The site on this Pseudomonas protein, which contains a cold-shock domain (CSD), posed a mixed chemical problem. Lysines and exposed backbone lay beside greasy side chains, so an antibody had to cover nonpolar surface without stranding the polar groups around it.

Target sequence: MSEAKVAKVKMFNTKLKAGFLDYEIDEDDVVLPSEAVGSLDLKNGDEVSFEVIKKGDKHHATNVKLK

Starting antibody variable domains: VH: QVQLVQSGAEVKKPGASVKVSCKASGFTFTEYLIHWVRQAPGQRLEWMGWIRTYDGDTIYDAKFQGRVTITRDTSASTAYMELSSLRSEDTAVYYCARDNTIEPDNEVWGQGTLVTVSS VL: DIVMTQSPDSLAVSLGERATINCKSSQSLYDENFGTILLAWYQQKPGQPPKLLIYWASKRASGVPDRFSGSGSGTDFTLTISSLQAEDVAVYYCKQDNYKSTFGGGTKVEIK

Predicted complex (target, then binder):
Amino acid sequence: MSEAKVAKVKMFNTKLKAGFLDYEIDEDDVVLPSEAVGSLDLKNGDEVSFEVIKKGDKHHATNVKLK
Amino acid sequence: QVQLVQSGAEVKKPGASVKVSCKASGFTFTEYLIHWVRQAPGQRLEWMGWIRTYDGDTIYDAKFQGRVTITRDTSASTAYMELSSLRSEDTAVYYCARDNTIEPDNEVWGQGTLVTVSS
Amino acid sequence: DIVMTQSPDSLAVSLGERATINCKSSQSLYDENFGTILLAWYQQKPGQPPKLLIYWASKRASGVPDRFSGSGSGTDFTLTISSLQAEDVAVYYCKQDNYKSTFGGGTKVEIK
């Protein structure tokens, strides 16, 4: 279980509704997956609150909300 | 371990429909787009469309609009492509592929499904 | 919709020489939200699915030999094989990924 964190959306792909957050864990940016984006209308530079889960060798955002 | 496994080859007559399945394993299906791409013998690759698996939204190439339907079943981690009103020029290998825009080095393609349309 | 025009249709190059393949898009492939160029290059050998070589116009995919390089911006893109090897005989495709995807027509590379 991780605490809520805040970061900006980075490298957002509008068709996939996915990208990265400007938050680094183990030298990799946290993945912003399409499932976590859901119906949010995000773009590069938007600030979001999120929690982190580990999926394999990657870290993914969950419980994503616009700030 | 990450893979897409497609259904087997099909032989169809003109005017029929075909539905090809693409089952995902080794990754979270709802986090990706699935593309469908075909290639007729000796011809170029043709992109057909994609589905966003978490919500089912689709986009098709204009060439196939009205004949192609891409769907998914999230509980089965499976995408489907149905092509209707088949003609001989639809004879091709049909591929599914996981979108790799976010993770370019983790490209995943299905093995391909040959669909033969002959009278 | 974005049209991808690839040239030449075929190319014969001596072993060890440079092969150059061009791809032109009908509009810019730079995605402002993603912050990069959504252009990729693929290699395809008979009976196989395509294999990714270059993504984001110029980034080499993992395991791809360094003789392959991609360049270009705006609407004009180039795949270069700096020293052609026998195993490089294949058909090469560019692909754009701006919302829809579109493949170029392909370039068959052969040994002269």
């Amino acid at each position: 279980m991780s605490e809520a964190k805040v970061a900006k959306v980075k490298m957002f792909n509008t068709k996939l509704k996915a990208g990265f957050l400007d938050y680094e864990i183990d030298e990799d940016d946290v993945v912003l997956p399409s499932e976590a984006v859901g119906s949010l209308d995000l773009k590069n530079g938007d600030e979001v609150s999120f929690e982190v889960i580990k999926k394999g060798d990657k870290h993914h955002a969950t419980n994503v909300k616009l700030k | 371990q990450v893979q897409l496994v497609q259904s087997g080859a099909e032989v169809k007559k003109p005017g029929a429909s075909v539905k090809v399945s693409c089952k995902a394993s080794g990754f979270t299906f709802t986090e990706y787009l699935i593309h469908w791409v075909r290639q007729a013998p000796g011809q170029r690759l043709e992109w057909m469309g994609w589905i966003r698996t978490y919500d089912g939204d689709t986009i098709y190439d204009a060439k196939f609009q009205g004949r192609v339907t891409i769907t998914r079943d999230t509980s089965a981690s499976t995408a489907y492509m149905e092509l209707s009103s088949l003609r001989s020029e639809d004879t091709a290998v049909y591929y599914c592929a996981r979108d790799n825009t976010i993770e370019p080095d983790n490209e995943v393609w299905g093995q391909g499904t040959l669909v033969t349309v002959s009278s | 919709d974005i049209v991808m025009t690839q040239s030449p249709d075929s190319l014969a190059v001596s072993l060890g020489e440079r092969a150059t393949i061009n791809c032109k898009s009908s509009q810019s492939l730079y995605d402002e939200n993603f912050g990069t160029i959504l252009l990729a290059w693929y290699q395809q050998k008979p009976g196989q699915p395509p294999k990714l070589l270059i993504y984001w116009a110029s980034k080499r995919a993992s395991g791809v030999p360094d003789r392959f390089s991609g360049s270009g911006s705006g609407t004009d893109f180039t795949l270069t094989i700096s020293s052609l090897q026998a195993e490089d005989v294949a058909v090469y495709y560019c692909k754009q990924d701006n919302y829809k995807s579109t493949f170029g027509g392909g370039t068959k590379v052969e040994i002269k």

Every structure and outcome here came from computational prediction, and no binding was measured. Antibody residues carry H: (heavy) or L: (light), numbered sequentially along each chain; unprefixed residues belong to the target. A script chose the edits, applying each set to the working design, the best so far.

Trial 1 combined H:D57E and H:T101G. H:Asp57 had no steady contact, while H:Thr101, in CDR-H3, brushed Asn13 and Lys15. The variant ranked about level with the start, which remained the working design. H:Glu57 made no steady contact either, and H:Gly101 formed a backbone hydrogen bond to Asn13 while H:Ile102 lost Leu16. Gain and loss may have cancelled.

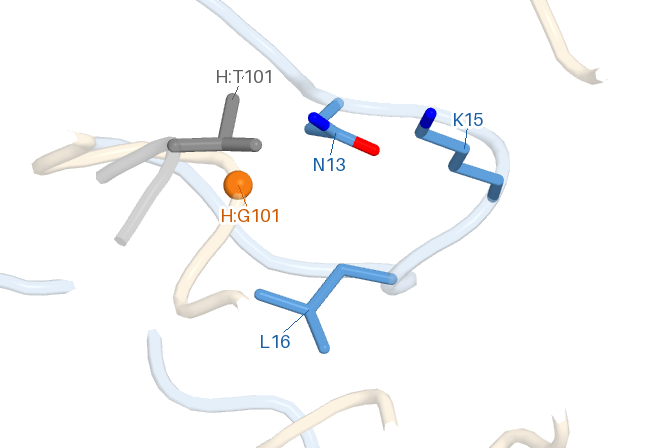
H:T101G beside Asn13, Lys15 and Leu16, with the old side chain gray, the new orange and target residues blue. In every panel, a dashed line is a polar contact in that particular model; the discussion ignores those that don't recur across predictions.

Trial 2 made H:L33F, H:I102K and L:Y99N. H:Leu33 had packed against Lys15 and Leu16, H:Ile102 against Leu16, Ala18, Gly19 and Phe20, and L:Tyr99 against Lys15. This design ranked far worse, and no reliable pose emerged. Placing a charged lysine on a nonpolar patch was plausibly costly, though any of the edits could have contributed.

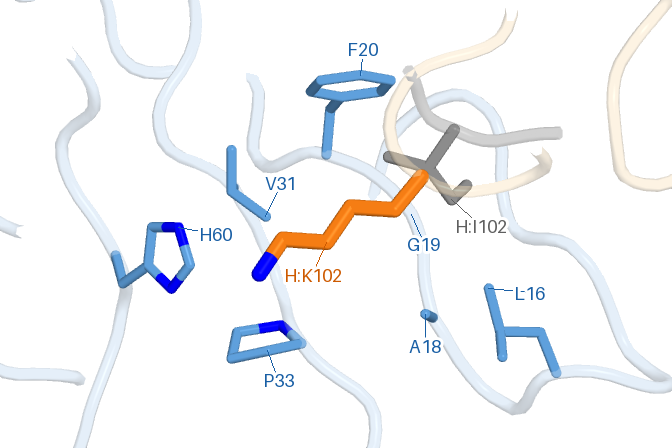
H:I102K, overlaid on the earlier pose, near Leu16, Ala18, Gly19 and Phe20.

Trial 3 brought H:R52H, H:I102V and H:E103S. H:Arg52, in CDR-H2, had hydrogen-bonded to the Lys15 backbone and lain against Leu16 and Lys17. H:Ile102 covered its nonpolar patch, and H:Glu103 grazed Lys58. The result was inferior by the score, and its pose was uncertain. Shorter side chains may have failed to reach the backbone or cover the patch.

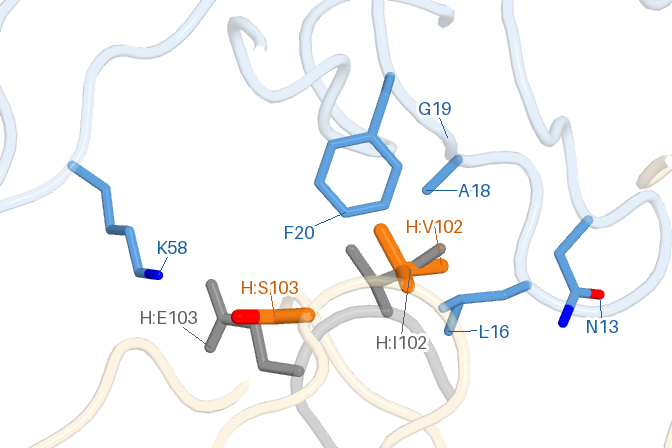
H:I102V and H:E103S with Leu16, Ala18, Phe20 and Lys58.

Trial 4 joined H:R52M, H:D99E and L:F34R. Besides the backbone bond from H:Arg52, this involved the light touch of H:Asp99 on Lys15 and Leu16, and the packing of L:Phe34, in CDR-L1, on Met11, Phe12 and Asn13. It ranked worse, without a dependable pose. Methionine could not donate arginine's hydrogen bond, and arginine put charge where a ring had sat; either might have mattered.

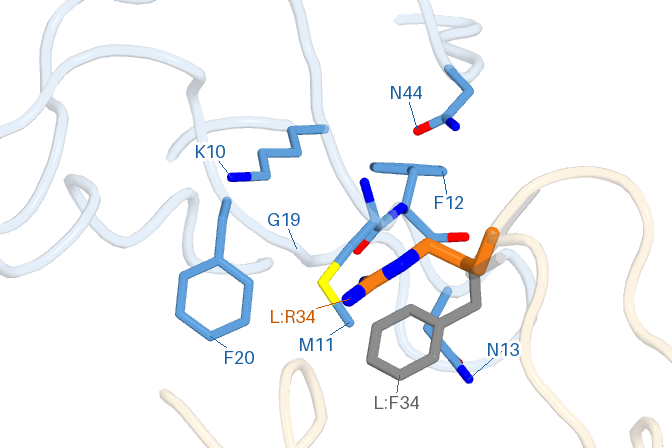
L:F34R, overlaid on the earlier pose, near Met11, Phe12 and Asn13.

Trial 5 tested H:E103F alone, replacing the CDR-H3 glutamate that had only grazed Lys58. It ranked far better and became the working design. H:Phe103 packed against Phe20, Val31 and Lys58, although H:Ile102 lost Leu16. The ring probably buried nonpolar surface that a carboxylate suited poorly. A nearby lysine need not call for an acid, since its hydrocarbon stem also offers a packing surface.

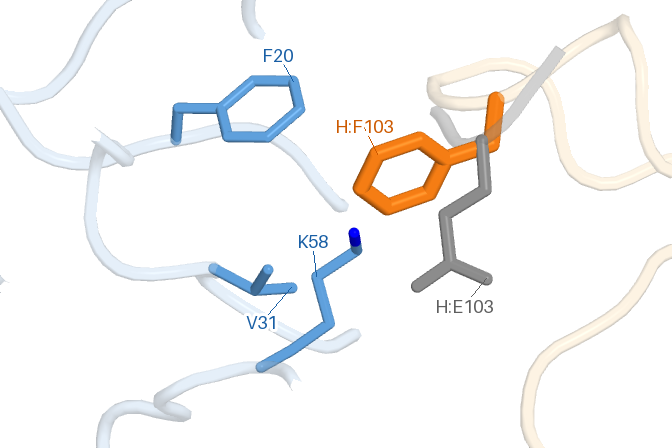
H:E103F with Phe20, Val31 and Lys58.

Trial 6 introduced H:Y32P, H:Y54K and L:Y99F. These tyrosines had, respectively, skimmed Leu16, rested on Glu35 and packed against Lys15. By the score, the variant was inferior. H:Pro32 and L:Phe99 kept the old contacts, while H:Lys54 hydrogen-bonded to the Ser34 backbone rather than pairing with Glu35. H:Thr101 traded a hydrogen bond to Asn13 for packing on Leu16. That lost bond, or strain from proline in CDR-H1, may have been the cost.

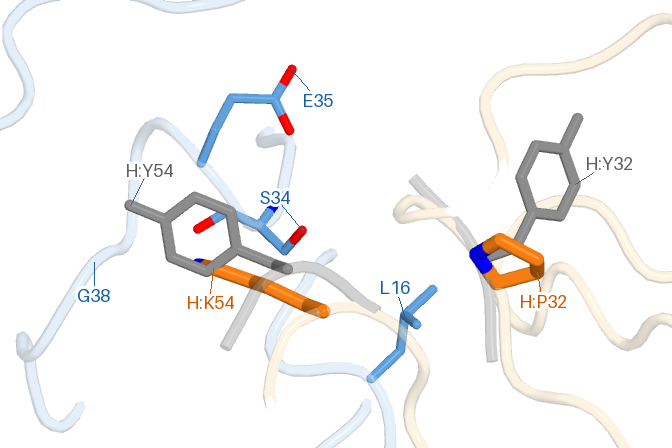
H:Y54K and H:Y32P with Leu16, Ser34 and Glu35.

Trial 7 paired H:T28Q with L:F34W. H:Thr28 had just reached Lys55, and L:Phe34 lay on Met11, Phe12 and Asn13. The pair ranked far worse. Yet H:Gln28 still brushed Lys55, L:Trp34 added Gly19 and Phe20 to the old contacts, and H:Ile102 regained Leu16. The contacts did not explain the drop: touching more of the target was no guarantee of a better rank.

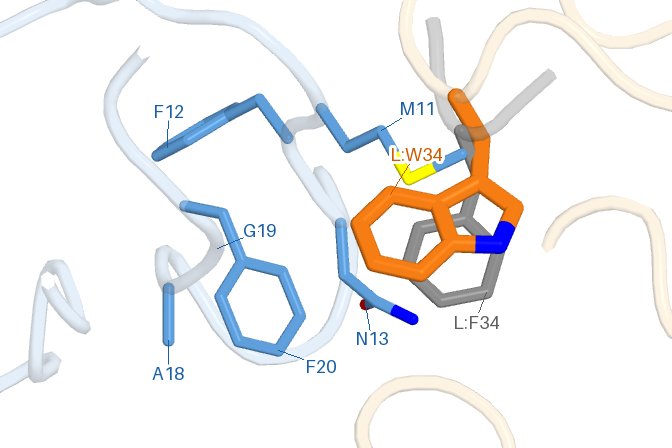
L:F34W with Met11, Phe12, Asn13, Gly19 and Phe20.

Trial 8 comprised H:Y32L, H:N100R and L:N33L. Both heavy-chain residues had been at the edge of Leu16, whereas L:Asn33 hydrogen-bonded to Phe12 and Asn44 and packed on Lys43. The design was far inferior by the score and could not be placed with confidence. Leucine's side chain cannot hydrogen-bond, and arginine added positive charge near a lysine-rich face, but neither effect was isolated.

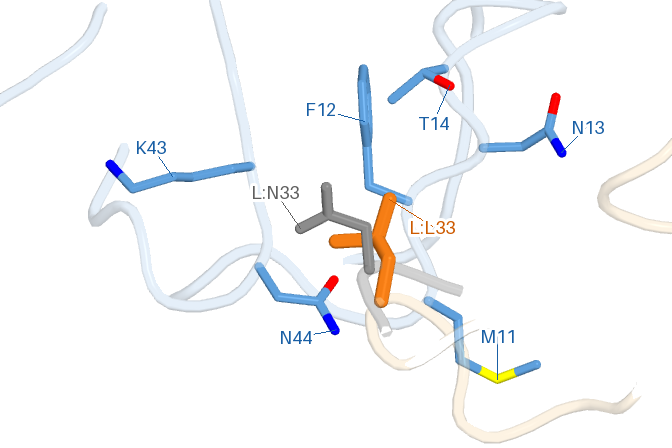
L:N33L, overlaid on the earlier pose, near Phe12, Lys43 and Asn44.

Trial 9 made H:T101L and H:F103Q. H:Thr101 had packed on and hydrogen-bonded to Asn13, and H:Phe103 covered Phe20, Val31 and Lys58. The variant ranked far worse. H:Leu101 packed on Asn13 and Lys15 without the bond, H:Gln103 only skimmed the ring's former partners, and the light chain lost contacts with Lys15 and Asn44. Losing the ring was a likely cause, given trial 5, though leucine may have added to it.

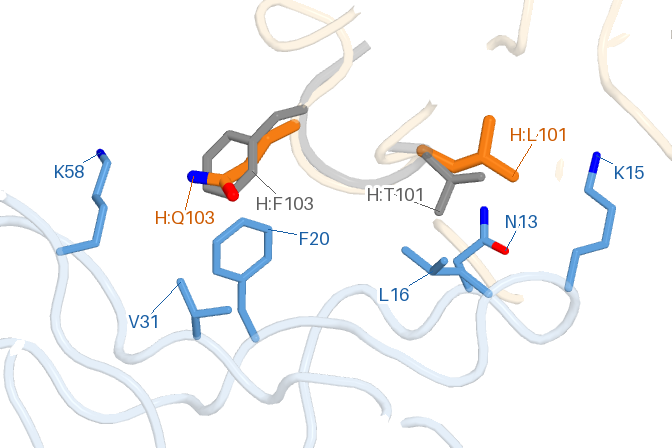
H:T101L and H:F103Q with Asn13, Lys15, Phe20, Val31 and Lys58.

Trial 10 combined H:T101P and L:N33E, changing the threonine bonded to Asn13 and the asparagine that met Phe12, Lys43 and Asn44. Superior by the score, it became the working design. H:Pro101 packed on Asn13 and Leu16, and L:Glu33 kept the bonds to Asn44 but lost the one to Phe12. L:Asp97 gained a salt bridge with Lys15 as L:Asn98 lost its bond there. Proline may have steadied CDR-H3, and glutamate may have suited the basic surroundings; the credit could not be divided.

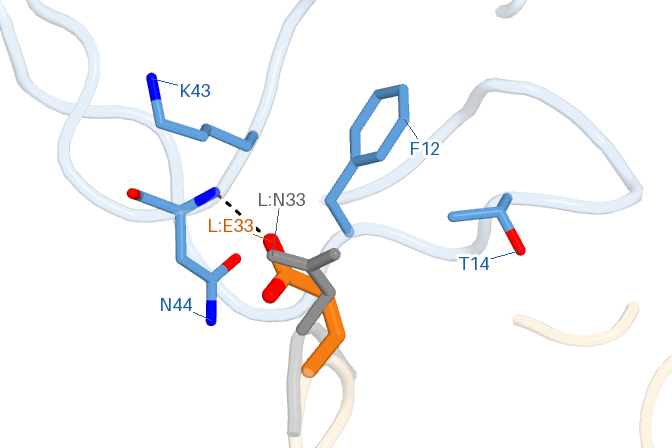
L:N33E with Phe12, Lys43 and Asn44.

Trial 11 brought H:Y54L, L:G35R and L:Y99L. H:Tyr54 had rested on Ser34 and Glu35, L:Gly35 had no steady partner, and L:Tyr99 packed on Lys15. This set ranked better and was carried forward. H:Leu54 kept both contacts, L:Arg35 brushed Lys10 and Asn44, and L:Leu99 only grazed Lys15. Backbone bonds returned from L:Glu33 to Phe12 and from L:Asn98 to Lys15, so the gain may have come from better seating of the light-chain loops.

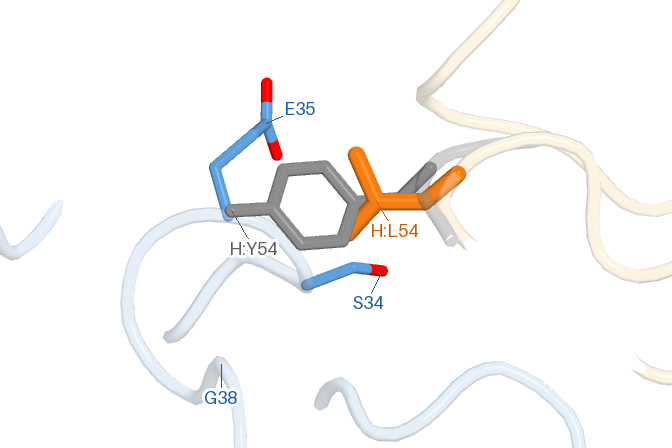
H:Y54L with Ser34, Glu35 and Gly38.

Trial 12 tested H:L54I, at the leucine lying on Ser34 and Glu35. The rank was essentially unchanged, and leucine stayed. Isoleucine met the same residues, suggesting that this spot was indifferent to where the side chain branched.

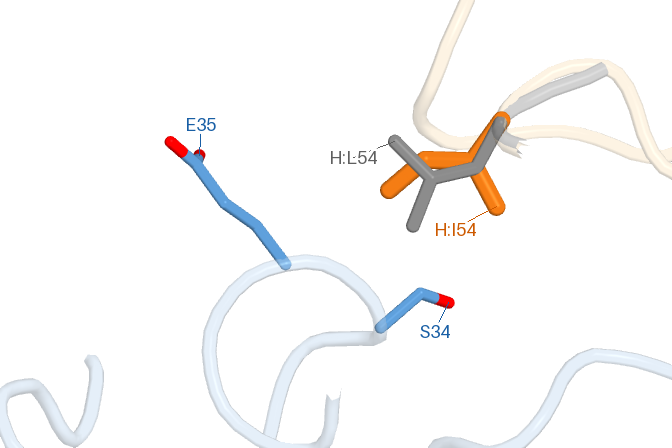
H:L54I with Ser34 and Glu35.

Trial 13 joined H:N100Y, L:R35K and L:D97L. H:Asn100 had grazed Leu16, L:Arg35 had brushed Lys10 and Asn44, and the backbone of L:Asp97 had bonded to Lys15. The result ranked far worse. H:Tyr100 reached Val31 and L:Leu99 packed on Lys15, but L:Lys35 and L:Leu97 had no steady contacts, and L:Glu33 lost bonds to the Phe12 and Asn44 backbones. The new packing apparently could not repay the broken polar network.

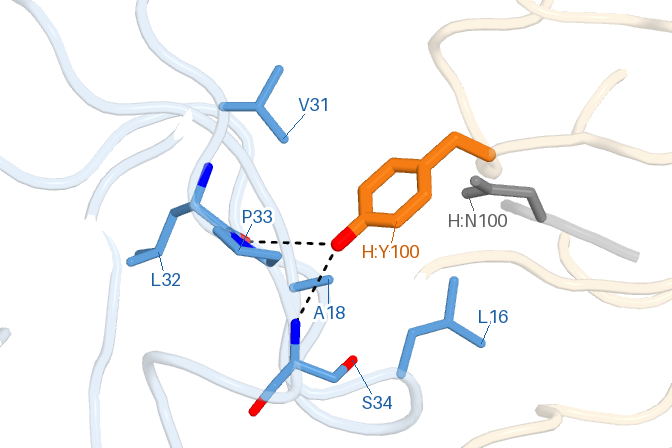
H:N100Y with Leu16, Val31 and Pro33.

Trial 14 made L:D97E, lengthening the CDR-L3 acid whose backbone bonded to Lys15. It was comparable by the score, and aspartate stayed. Glutamate preserved both the bond and the charge, which probably explained the tolerance.

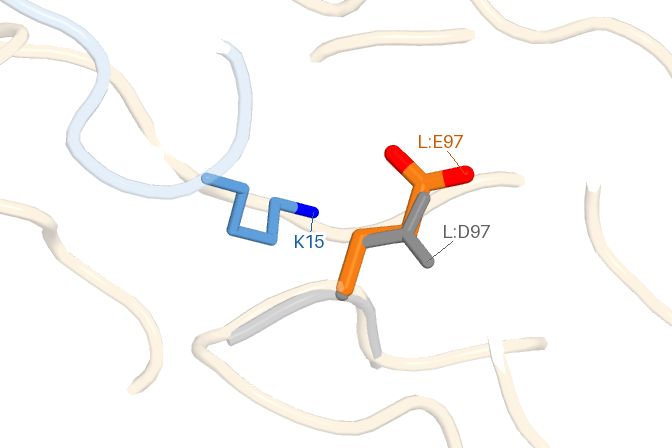
L:D97E with Lys15.

Trial 15 tested H:P101Y, where proline had packed on Asn13 and Leu16. It ranked far worse, with no trustworthy pose. Since glycine, threonine and proline had all been accommodated, while leucine appeared only in a much poorer design, limited room was a plausible reason.

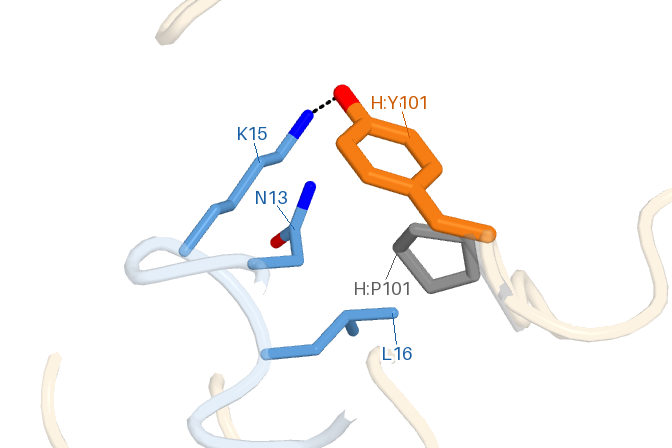
H:P101Y with Asn13, Lys15 and Leu16.

The best design was that of trial 11, carrying H:Y54L, H:T101P, H:E103F, L:N33E, L:G35R and L:Y99L. It ranked far better than the start and had a confidently predicted interface.

Its sequences: VH: QVQLVQSGAEVKKPGASVKVSCKASGFTFTEYLIHWVRQAPGQRLEWMGWIRTLDGDTIYDAKFQGRVTITRDTSASTAYMELSSLRSEDTAVYYCARDNPIFPDNEVWGQGTLVTVSS VL: DIVMTQSPDSLAVSLGERATINCKSSQSLYDEEFRTILLAWYQQKPGQPPKLLIYWASKRASGVPDRFSGSGSGTDFTLTISSLQAEDVAVYYCKQDNLKSTFGGGTKVEIK

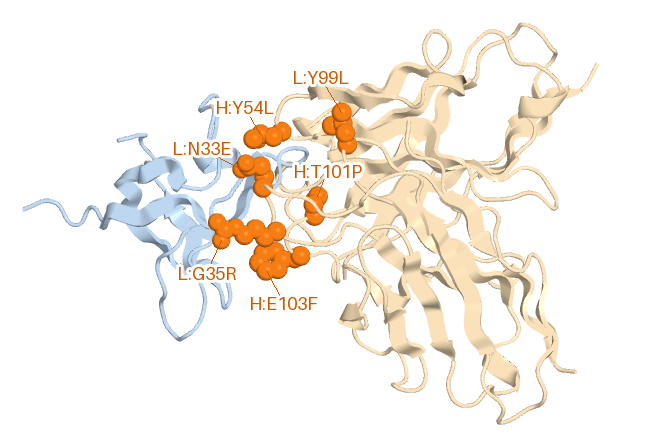
The final complex, with the target pale blue, the antibody pale orange and changed side chains as orange spheres.

Overall, the predictions favored nonpolar CDR-H3 packing bordered by backbone hydrogen bonds. The clearest preference was phenylalanine at H:103, against Phe20, Val31 and Lys58. Beside it, they favored a compact residue at H:101 and retained isoleucine at H:102, over Ala18, Gly19 and Phe20. H:Leu33, H:Trp50 and H:Arg52 held the loop around Lys15, H:Glu31 paired with Lys55, and either leucine or isoleucine served at H:54. In the light chain, the better designs had a polar residue at L:33 facing Asn44, phenylalanine at L:34 on Met11 and Phe12, and an acid at L:97 near Lys15, though several of these preferences rested on combined edits. The predictions argued against bulk at H:101 and, less directly, against charge on the nonpolar patches, a larger ring at L:34, and giving up the bonds to Phe12, Lys15 and Asn44 for extra packing.